# Nanobody design against a YdbC family protein

Target, a YdbC family protein from Rossellomorea marisflavi: MLVKRIVCTVESYQRESFHMAQMVWVALRTVEGFIVQLGGWDTSDASIAYIYSFWENRDRYENFMENMHDEIFGHSNQRATYTTIKVELFEGKASGSAVNERLRECSFIRTSINDCEEQPLINKKSDETLLFSDSTARTLLFTDNEAEGIPPWTIGETVEAFMVTEDWRVHRNDS

Starting nanobody, numbered sequentially along the chain: QVQLVESGGGLVQPGRSLRLSCAASGYTLSNAPMAWYRQAPGKQRELVASIFSGDFTNYADSVKGRFTISRDNGKNTVYLQMNSLKPEDTAVYYCNVIIKNYWGQGTQVTVSS

Co-folded model of the target and the binder:
């Protein structure tokens, strides 16, 4: 499984146009190899938007990027809606069907990225925590626990959190 | 007003073919991502096929190799060629403008011996 992490800085005057542009990505529901996409605004910093996109594998993701991405992006006018963007790719062993099902109704997401120089402080294993790695052995921790829960892990880095914006949620094969 | 009108549905025997058409008015289909969906009784609506610009296509696993999505921009129409039809293909078929989320009223396909 491939996970695309997108972090955008969005000025207050761009917020509505960013939201409208993000809704165009509903087109992903028809793309082979797509699983689920969700996102929202950082709970502590209203200028930060997160988007997480889940793919069966890297080949499916790259085929999409080559053949379909720019058409959707062009229809969205999204480039004009943010000031900065960071895109990072991670990979893991999670089942596409299991991830698609568990992310259908979640409302609160917590994430962290741990560097390979610092061991992840996962004091408790949880079925609610997804683990992904990049090519430099950085680890993405992703959990879909409810907003009032304590994270199932302890980390040395800041935990990022967002409320899921329902209009940004897209599942494969949905109508 | 945008209208999508599906046609070409009917009753056919297993192993036969049908061609569905989706004609649009009030909207230009050229370079627009388009899809066919179907809904069997008591089931959720499911994706069948989609088409992007450059005629790049996507298919559900259940229809790969049997169904072909295409378009004719001169007629402002999207097609679904359905070959080797099975009883499991029995459904109402809907045309969809993906980005605008416009839907037709659907056309019934029934595959029965």
């Amino acid at each position: 499984m491939l996970v695309k992490r997108i972090v955008c800085t969005v000025e207050s005057y761009q917020r509505e146009s960013f939201h409208m542009a993000q809704m165009v990505w509903v087109a992903l529901r028809t793309v082979e190899g797509f699983i689920v996409q969700l996102g929202g605004w950082d709970t502590s910093d209203a200028s930060i938007a997160y988007i997480y996109s889940f793919w069966e594998n890297r080949d499916r993701y790259e085929n999409f990027m080559e053949n379909m991405h720019d058409e959707i992006f062009g229809h969205s006018n999204q480039r004009a809606t943010y000031t900065t963007i960071k895109v990072e790719l991670f990979e893991g062993k999670a089942s596409g069907s299991a991830v698609n099902e568990r992310l259908r109704e979640c409302s609160f997401i917590r994430t962290s990225i741990n560097d390979c120089e610092e061991q992840p402080l996962i004091n408790k294993k949880s079925d609610e925590t997804l683990l992904f790695s990049d090519s430099t052995a950085r680890t993405l921790l992703f959990t879909d626990n409810e907003a009032e829960g304590i994270p199932p892990w302890t980390i040395g880095e800041t935990v990022e959190a967002f409320m899921v914006t329902e209009d940004w949620r897209v599942h494969r094969n949905d109508s | 007003q945008v209208q999508l009108v599906e046609s070409g549905g009917g009753l056919v025997q297993p192993g036969r073919s049908l061609r569905l058409s989706c004609a649009a008015s009030g909207y230009t289909l050229s370079n627009a991502p388009m899809a066919w969906y179907r809904q069997a009784p008591g089931k959720q609506r499911e994706l069948v096929a989609s088409i992007f610009s450059g005629d790049f296509t996507n298919y559900a696993d259940s229809v790969k190799g049997r169904f072909t999505i295409s378009r004719d921009n001169g007629k402002n129409t999207v097609y679904l060629q359905m070959n080797s039809l099975k009883p499991e293909d029995t459904a109402v078929y809907y045309c969809n403008v993906i980005i605008k989320n416009y839907w037709g009223q659907g056309t019934q396909v029934t595959v029965s011996s």

All structures and binding outcomes here were computed, and none was measured experimentally.

## CDR1 and CDR2 at the target's helices

Step 1 combined P33T, F52L and Y59N in the nanobody. P33 had rested on target E71, F52 had packed against target V31, M68, E71 and I72, and Y59 had only grazed target E32. Predicted binding was far weaker than for the starting design, which remained the incumbent. No reliable pose emerged, and the three mutations could not be judged separately.

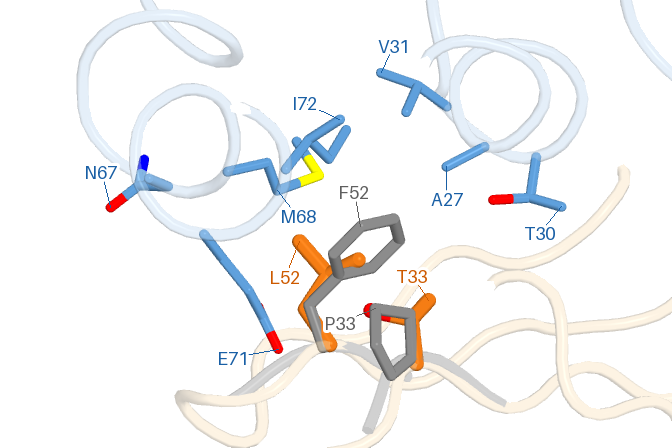
F52L and P33T near target V31, M68, E71 and I72, with old side chains gray, new ones orange and target residues blue. In every panel, a dashed line is a polar contact in that particular model; the description keeps to bonds found in a majority of the models.

Step 2 made P33A, F56N and I99L. The original residues had touched target E71, N67 and M68, and V24 and H75, respectively. The variant was far inferior by the score and had no dependable placement. Changing several packing surfaces at once left the cause open.

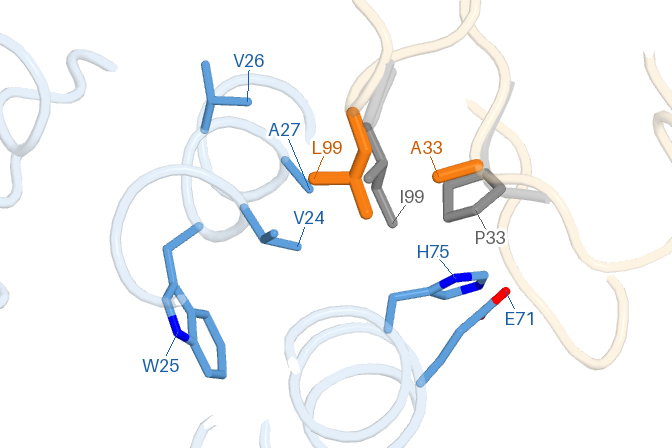
I99L and P33A near target V24, A27, E71 and H75.

Step 3 tested F52L alone, removing the ring that lay against target V31, M68, E71 and I72. Predicted binding fell sharply, and the pose became uncertain. Leucine is hydrophobic too, but probably could not cover this largely nonpolar patch as a flat ring did. This mutation alone would have been enough to account for step 1.

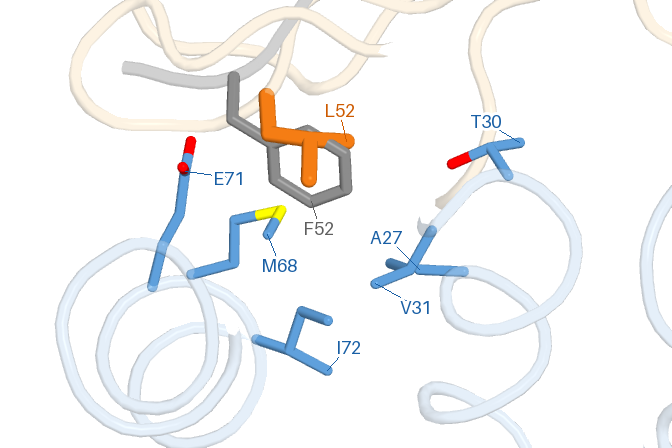
F52L beside target V31, M68, E71 and I72.

In step 4, F52Y added a hydroxyl to the same ring. Modelled binding was much weaker, with no trustworthy pose. Aromatic character was evidently insufficient, perhaps because the patch offered the hydroxyl neither room nor a partner.

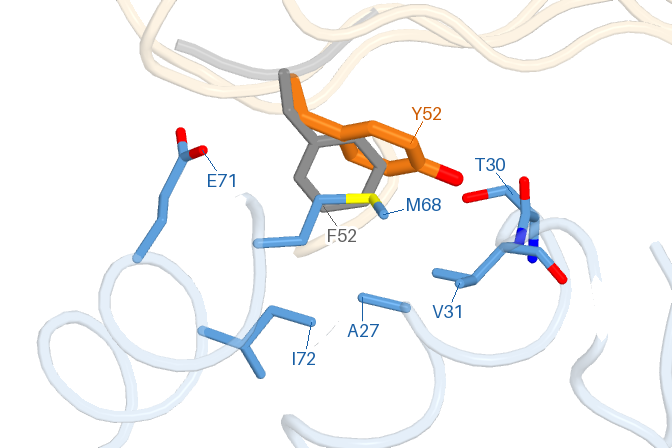
F52Y beside target V31, M68, E71 and I72.

## CDR2 and CDR3 around target residues 29 to 32

Step 5 introduced N58F. The asparagine had packed on target T30, V31 and E32 and hydrogen-bonded to the E32 backbone. By the score, the variant was far inferior, and its position on the target was unresolved. Phenylalanine is bulkier and lacks a side-chain hydrogen-bonding group, so it probably suited this exposed backbone poorly.

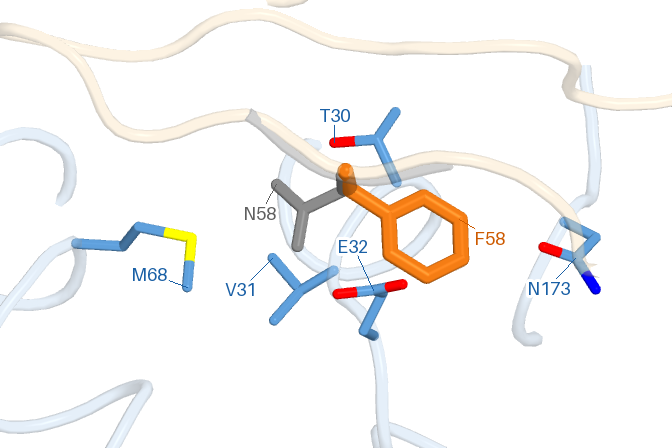
N58F next to target T30, V31 and E32.

Step 6, F52V, put a short branched side chain where the ring met target V31, M68 and their neighbors. Predicted binding weakened greatly, and no convincing complex formed. Valine probably left much of the patch unfilled.

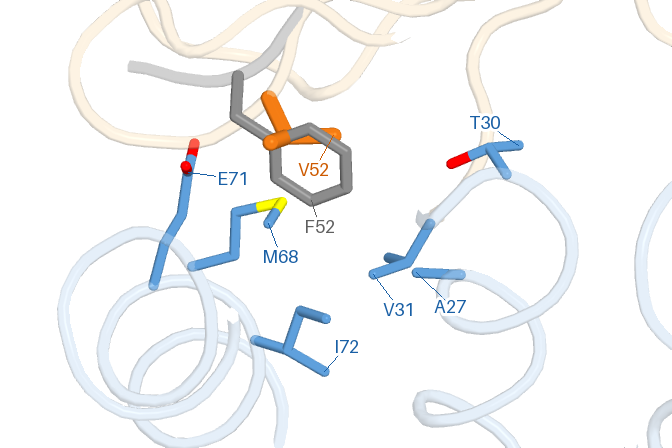
F52V facing target V31, M68, E71 and I72.

Step 7 made N96D in CDR3, where the asparagine had hydrogen-bonded to target R29. The result was far inferior by the score, without a credible pose. Aspartate might have been expected to form a salt bridge with arginine, so the contacts did not explain this. The cost of burying a charge was one possibility.

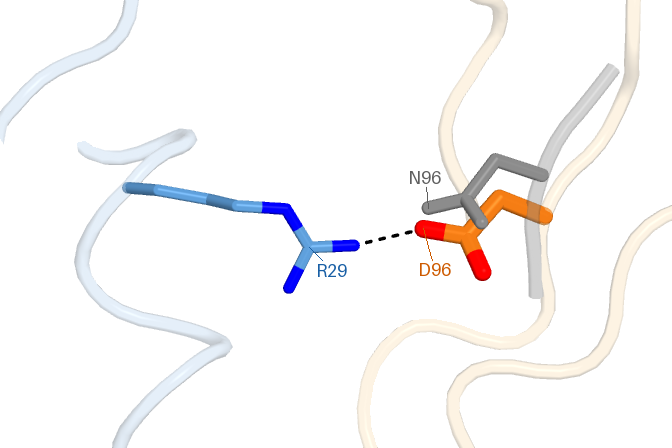
N96D with target R29.

Step 8 tried S50D. The serine had sat against target T30, hydrogen-bonding to both its side chain and its backbone. Computed binding was far weaker, and the nanobody could not be placed with confidence. Aspartate is larger, charged and unable to donate a side-chain hydrogen bond, all plausible drawbacks in such a close fit.

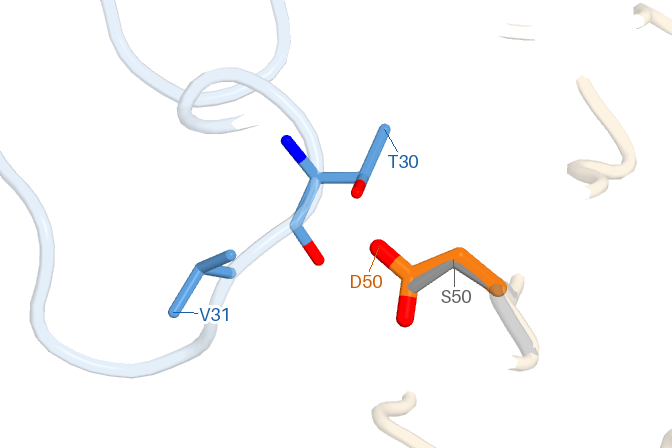
S50D beside target T30 and V31.

## CDR1 and CDR3 near target H75 and A27

Step 9 made N31T in CDR1, where the asparagine had only brushed target E71 and H75. Predicted binding was much stronger, and the variant became the incumbent. Nanobody T31 formed a backbone hydrogen bond to target H75, although F56 lost its packing on target M68. Since the new bond used the main chain, threonine probably helped by letting the loop settle differently.

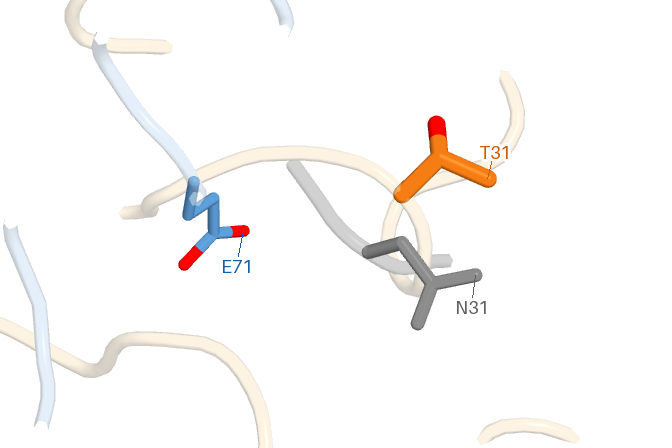
N31T with target E71.

Step 10 tested I99L alone, at an isoleucine that had packed on target V24 and H75. It proved far inferior to the incumbent by the score. Leucine left V24 for target I72, kept touching H75 and formed a backbone hydrogen bond to it, while nanobody K100 also reached H75. However, nanobody T31 lost its bond to H75, and framework Y37 lost its bonds to target R29 and the D174 backbone. Moving the side-chain branch seemed to shift the wider interface, costing more than it gained locally.

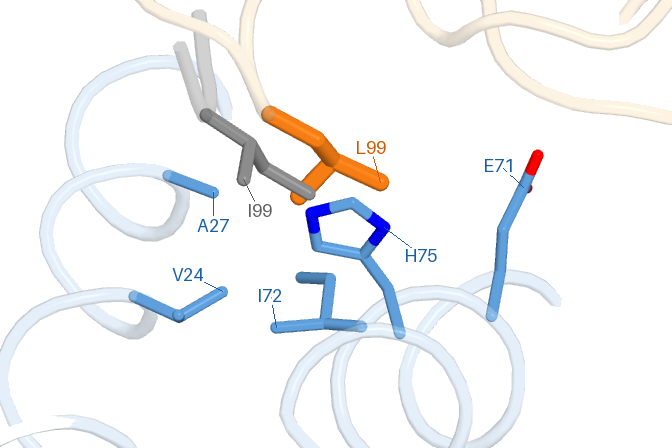
I99L among target V24, A27, I72 and H75.

In step 11, I98V shortened a side chain that had rested on target A27 and T30. Predicted binding was stronger, and this design took over as the incumbent. Valine touched the same residues, so the contacts offered no clear explanation. A slightly smaller branched residue may simply have fitted the helix more comfortably.

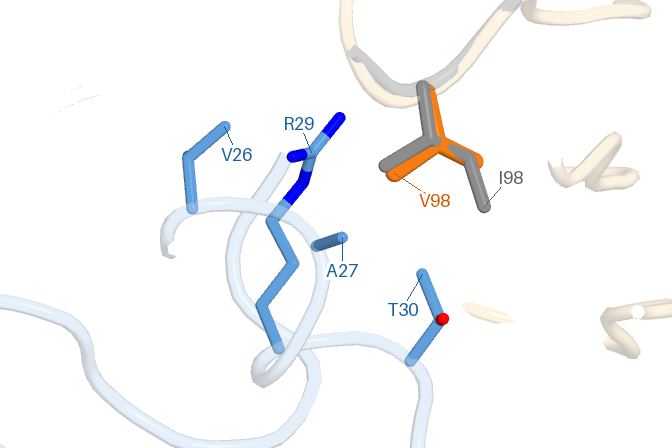
I98V against target A27 and T30.

## CDR2 and neighboring loops, from target E32 to E71

Step 12 combined S53A, F56Y and N58D. S53 had hydrogen-bonded to target E71 through both backbone and side chain, F56 had packed on target N67, and N58 had lain along target residues 30 to 32, bonding to the E32 backbone. Modelled binding dropped steeply, leaving no reliable pose. Losing the serine hydroxyl or placing an acid beside E32 could have contributed, but neither was isolated.

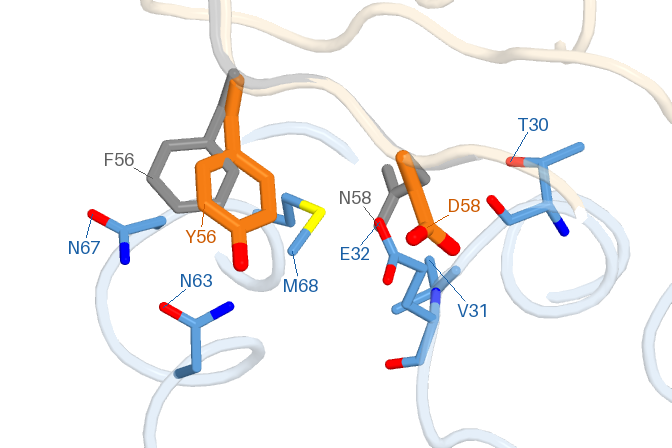
N58D and F56Y near target T30, V31, E32, N67 and M68.

Step 13 brought together S53R, N58D and I99T. The old residues had engaged target E71, the T30 to E32 stretch, and V24 and H75, respectively. The score placed the variant far below the incumbent, and its pose was uncertain. Any attraction between arginine and E71 did not rescue the set. N58D was shared with step 12, which made it a suspect without proving it responsible.

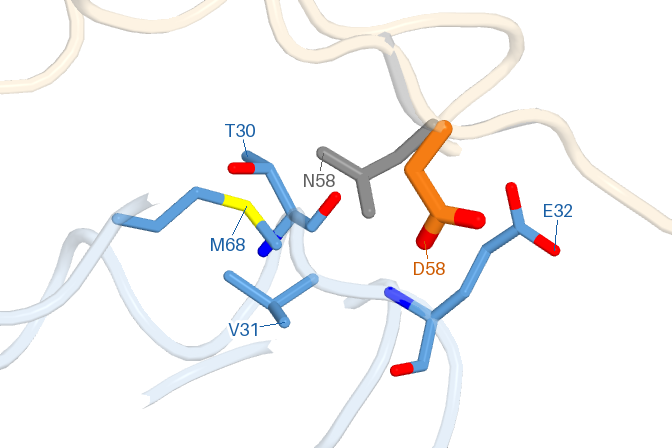
N58D beside target T30, V31 and E32.

Step 14 made P33I, G54K and F56V. P33 had packed on target E71 and F56 on target N67, while G54 had no consistent contact. The variant was superior by the score and replaced the incumbent. I33 stayed on E71, K54 barely reached it, and V56 touched both N67 and target M68. Nanobody F52 gained packing on E71, and I99 on target A27. A closer overall fit seemed likely, although no single mutation could be credited.

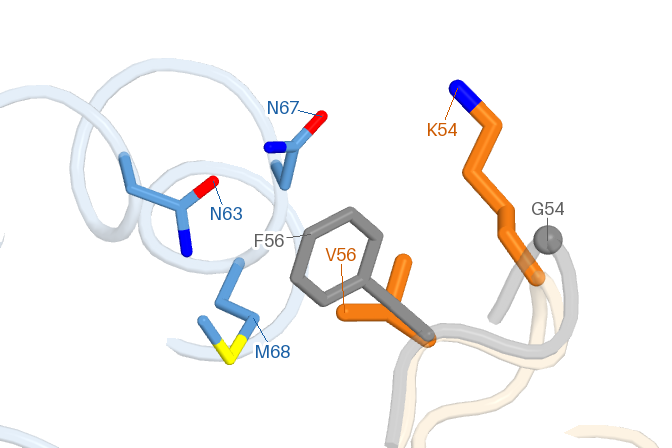
F56V and G54K near target N63, N67 and M68.

Step 15 combined S50Y, N58S and Y59R. S50 had hydrogen-bonded to target T30 and N58 to the target E32 backbone, while Y59 by then bonded to E32 through its own backbone. Predicted binding was far weaker, with no dependable complex. Tyrosine may have crowded T30, or serine may have fallen short of E32, but the effects were inseparable.

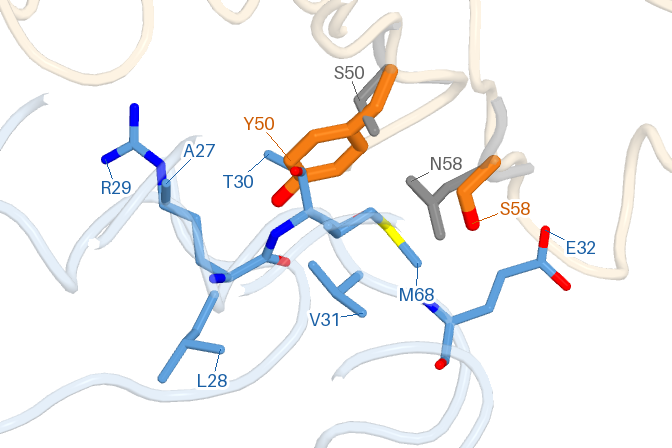
N58S and S50Y near target T30, V31 and E32.

## The H75 contact and the patch around target T30

Step 16, T31S, removed a methyl group from the nanobody residue whose backbone bonded to target H75. Predicted binding was essentially unchanged, and the incumbent was kept. Serine preserved the bond, suggesting that either small hydroxyl residue supported the loop's position.

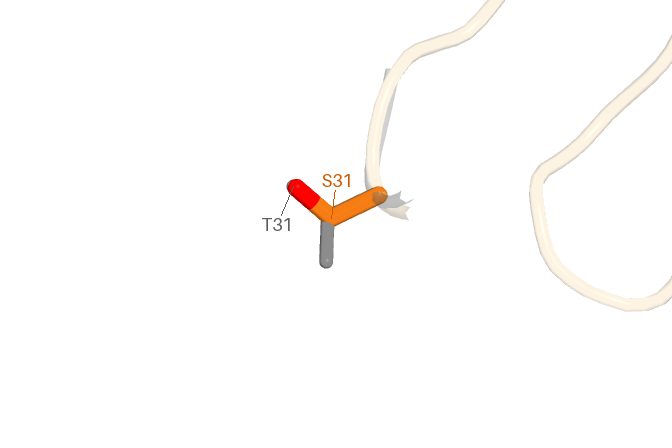
T31S, with no target residue near enough to be drawn.

Step 17, F52G, removed the whole side chain that packed on target V31, M68, E71 and I72. The variant was far inferior by the score, and no confident placement was found. Glycine presumably left the patch uncovered and may also have loosened CDR2.

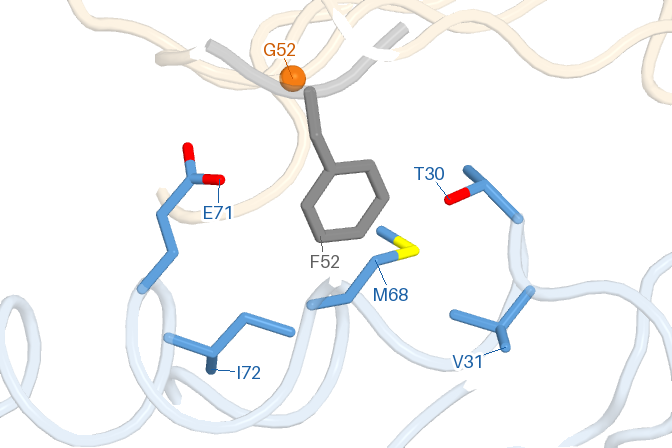
F52G facing target V31, M68, E71 and I72.

Step 18 tried S50E at the serine that packed on and hydrogen-bonded to target T30. Much weaker binding was predicted, without a settled pose. Like aspartate, glutamate probably brought too much bulk and charge to a site suited to a small hydroxyl.

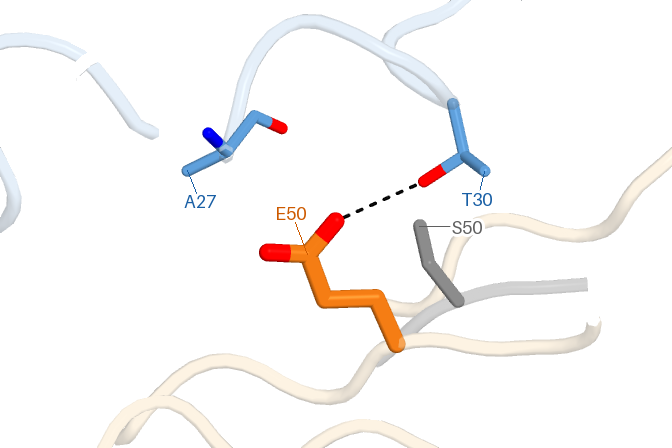
S50E next to target A27 and T30.

## What the target wants from a binder

The best design came from step 14 and carried N31T, P33I, G54K, F56V and I98V. Its modelled interface was confident, and its predicted binding was far stronger than at the start.

Final sequence: QVQLVESGGGLVQPGRSLRLSCAASGYTLSTAIMAWYRQAPGKQRELVASIFSKDVTNYADSVKGRFTISRDNGKNTVYLQMNSLKPEDTAVYYCNVVIKNYWGQGTQVTVSS

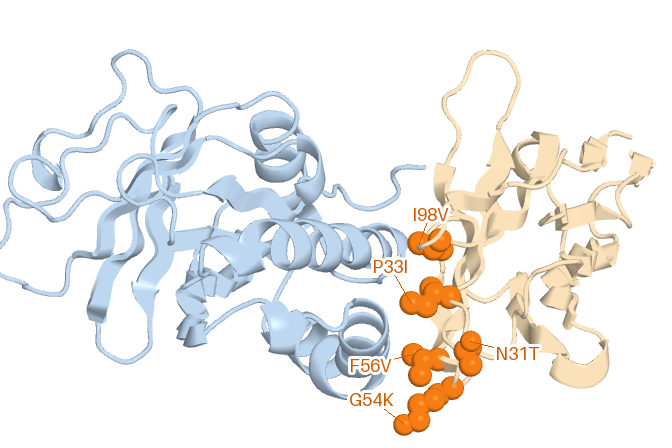
The final complex, with the target pale blue, the nanobody pale orange and side chains that differ from the start as orange spheres.

The predictions favored a hydrophobic anchor flanked by small, neutral hydrogen-bonding residues. Nanobody F52 covered target V31, M68, E71 and I72, and leucine, valine, glycine and tyrosine were all poor substitutes. Beside it, S50 bonded to target T30 and N58 to the target E32 backbone. S53 bonded to target E71, though it was never changed alone. In CDR3, the predictions preferred neutral N96 at target R29, compact V98 on target A27 and T30, and isoleucine over leucine at 99, against target V24, A27 and H75.

Threonine or serine at nanobody position 31 supported a backbone bond to target H75, while I33, K54 and V56 were favored only as a set. The unmutated framework also took part. Y37 bonded to target R29 and D174, L47 packed on target T30 and N173, R45 and W103 touched target S175, and K64 formed a salt bridge with target E32 despite lying near the like-charged target R60.

The predictions argued against replacing nanobody F52, placing acids at 50 or 96, or putting a bulky ring at 58. They also disfavored gaining local contacts at the expense of hydrogen bonds elsewhere in the interface.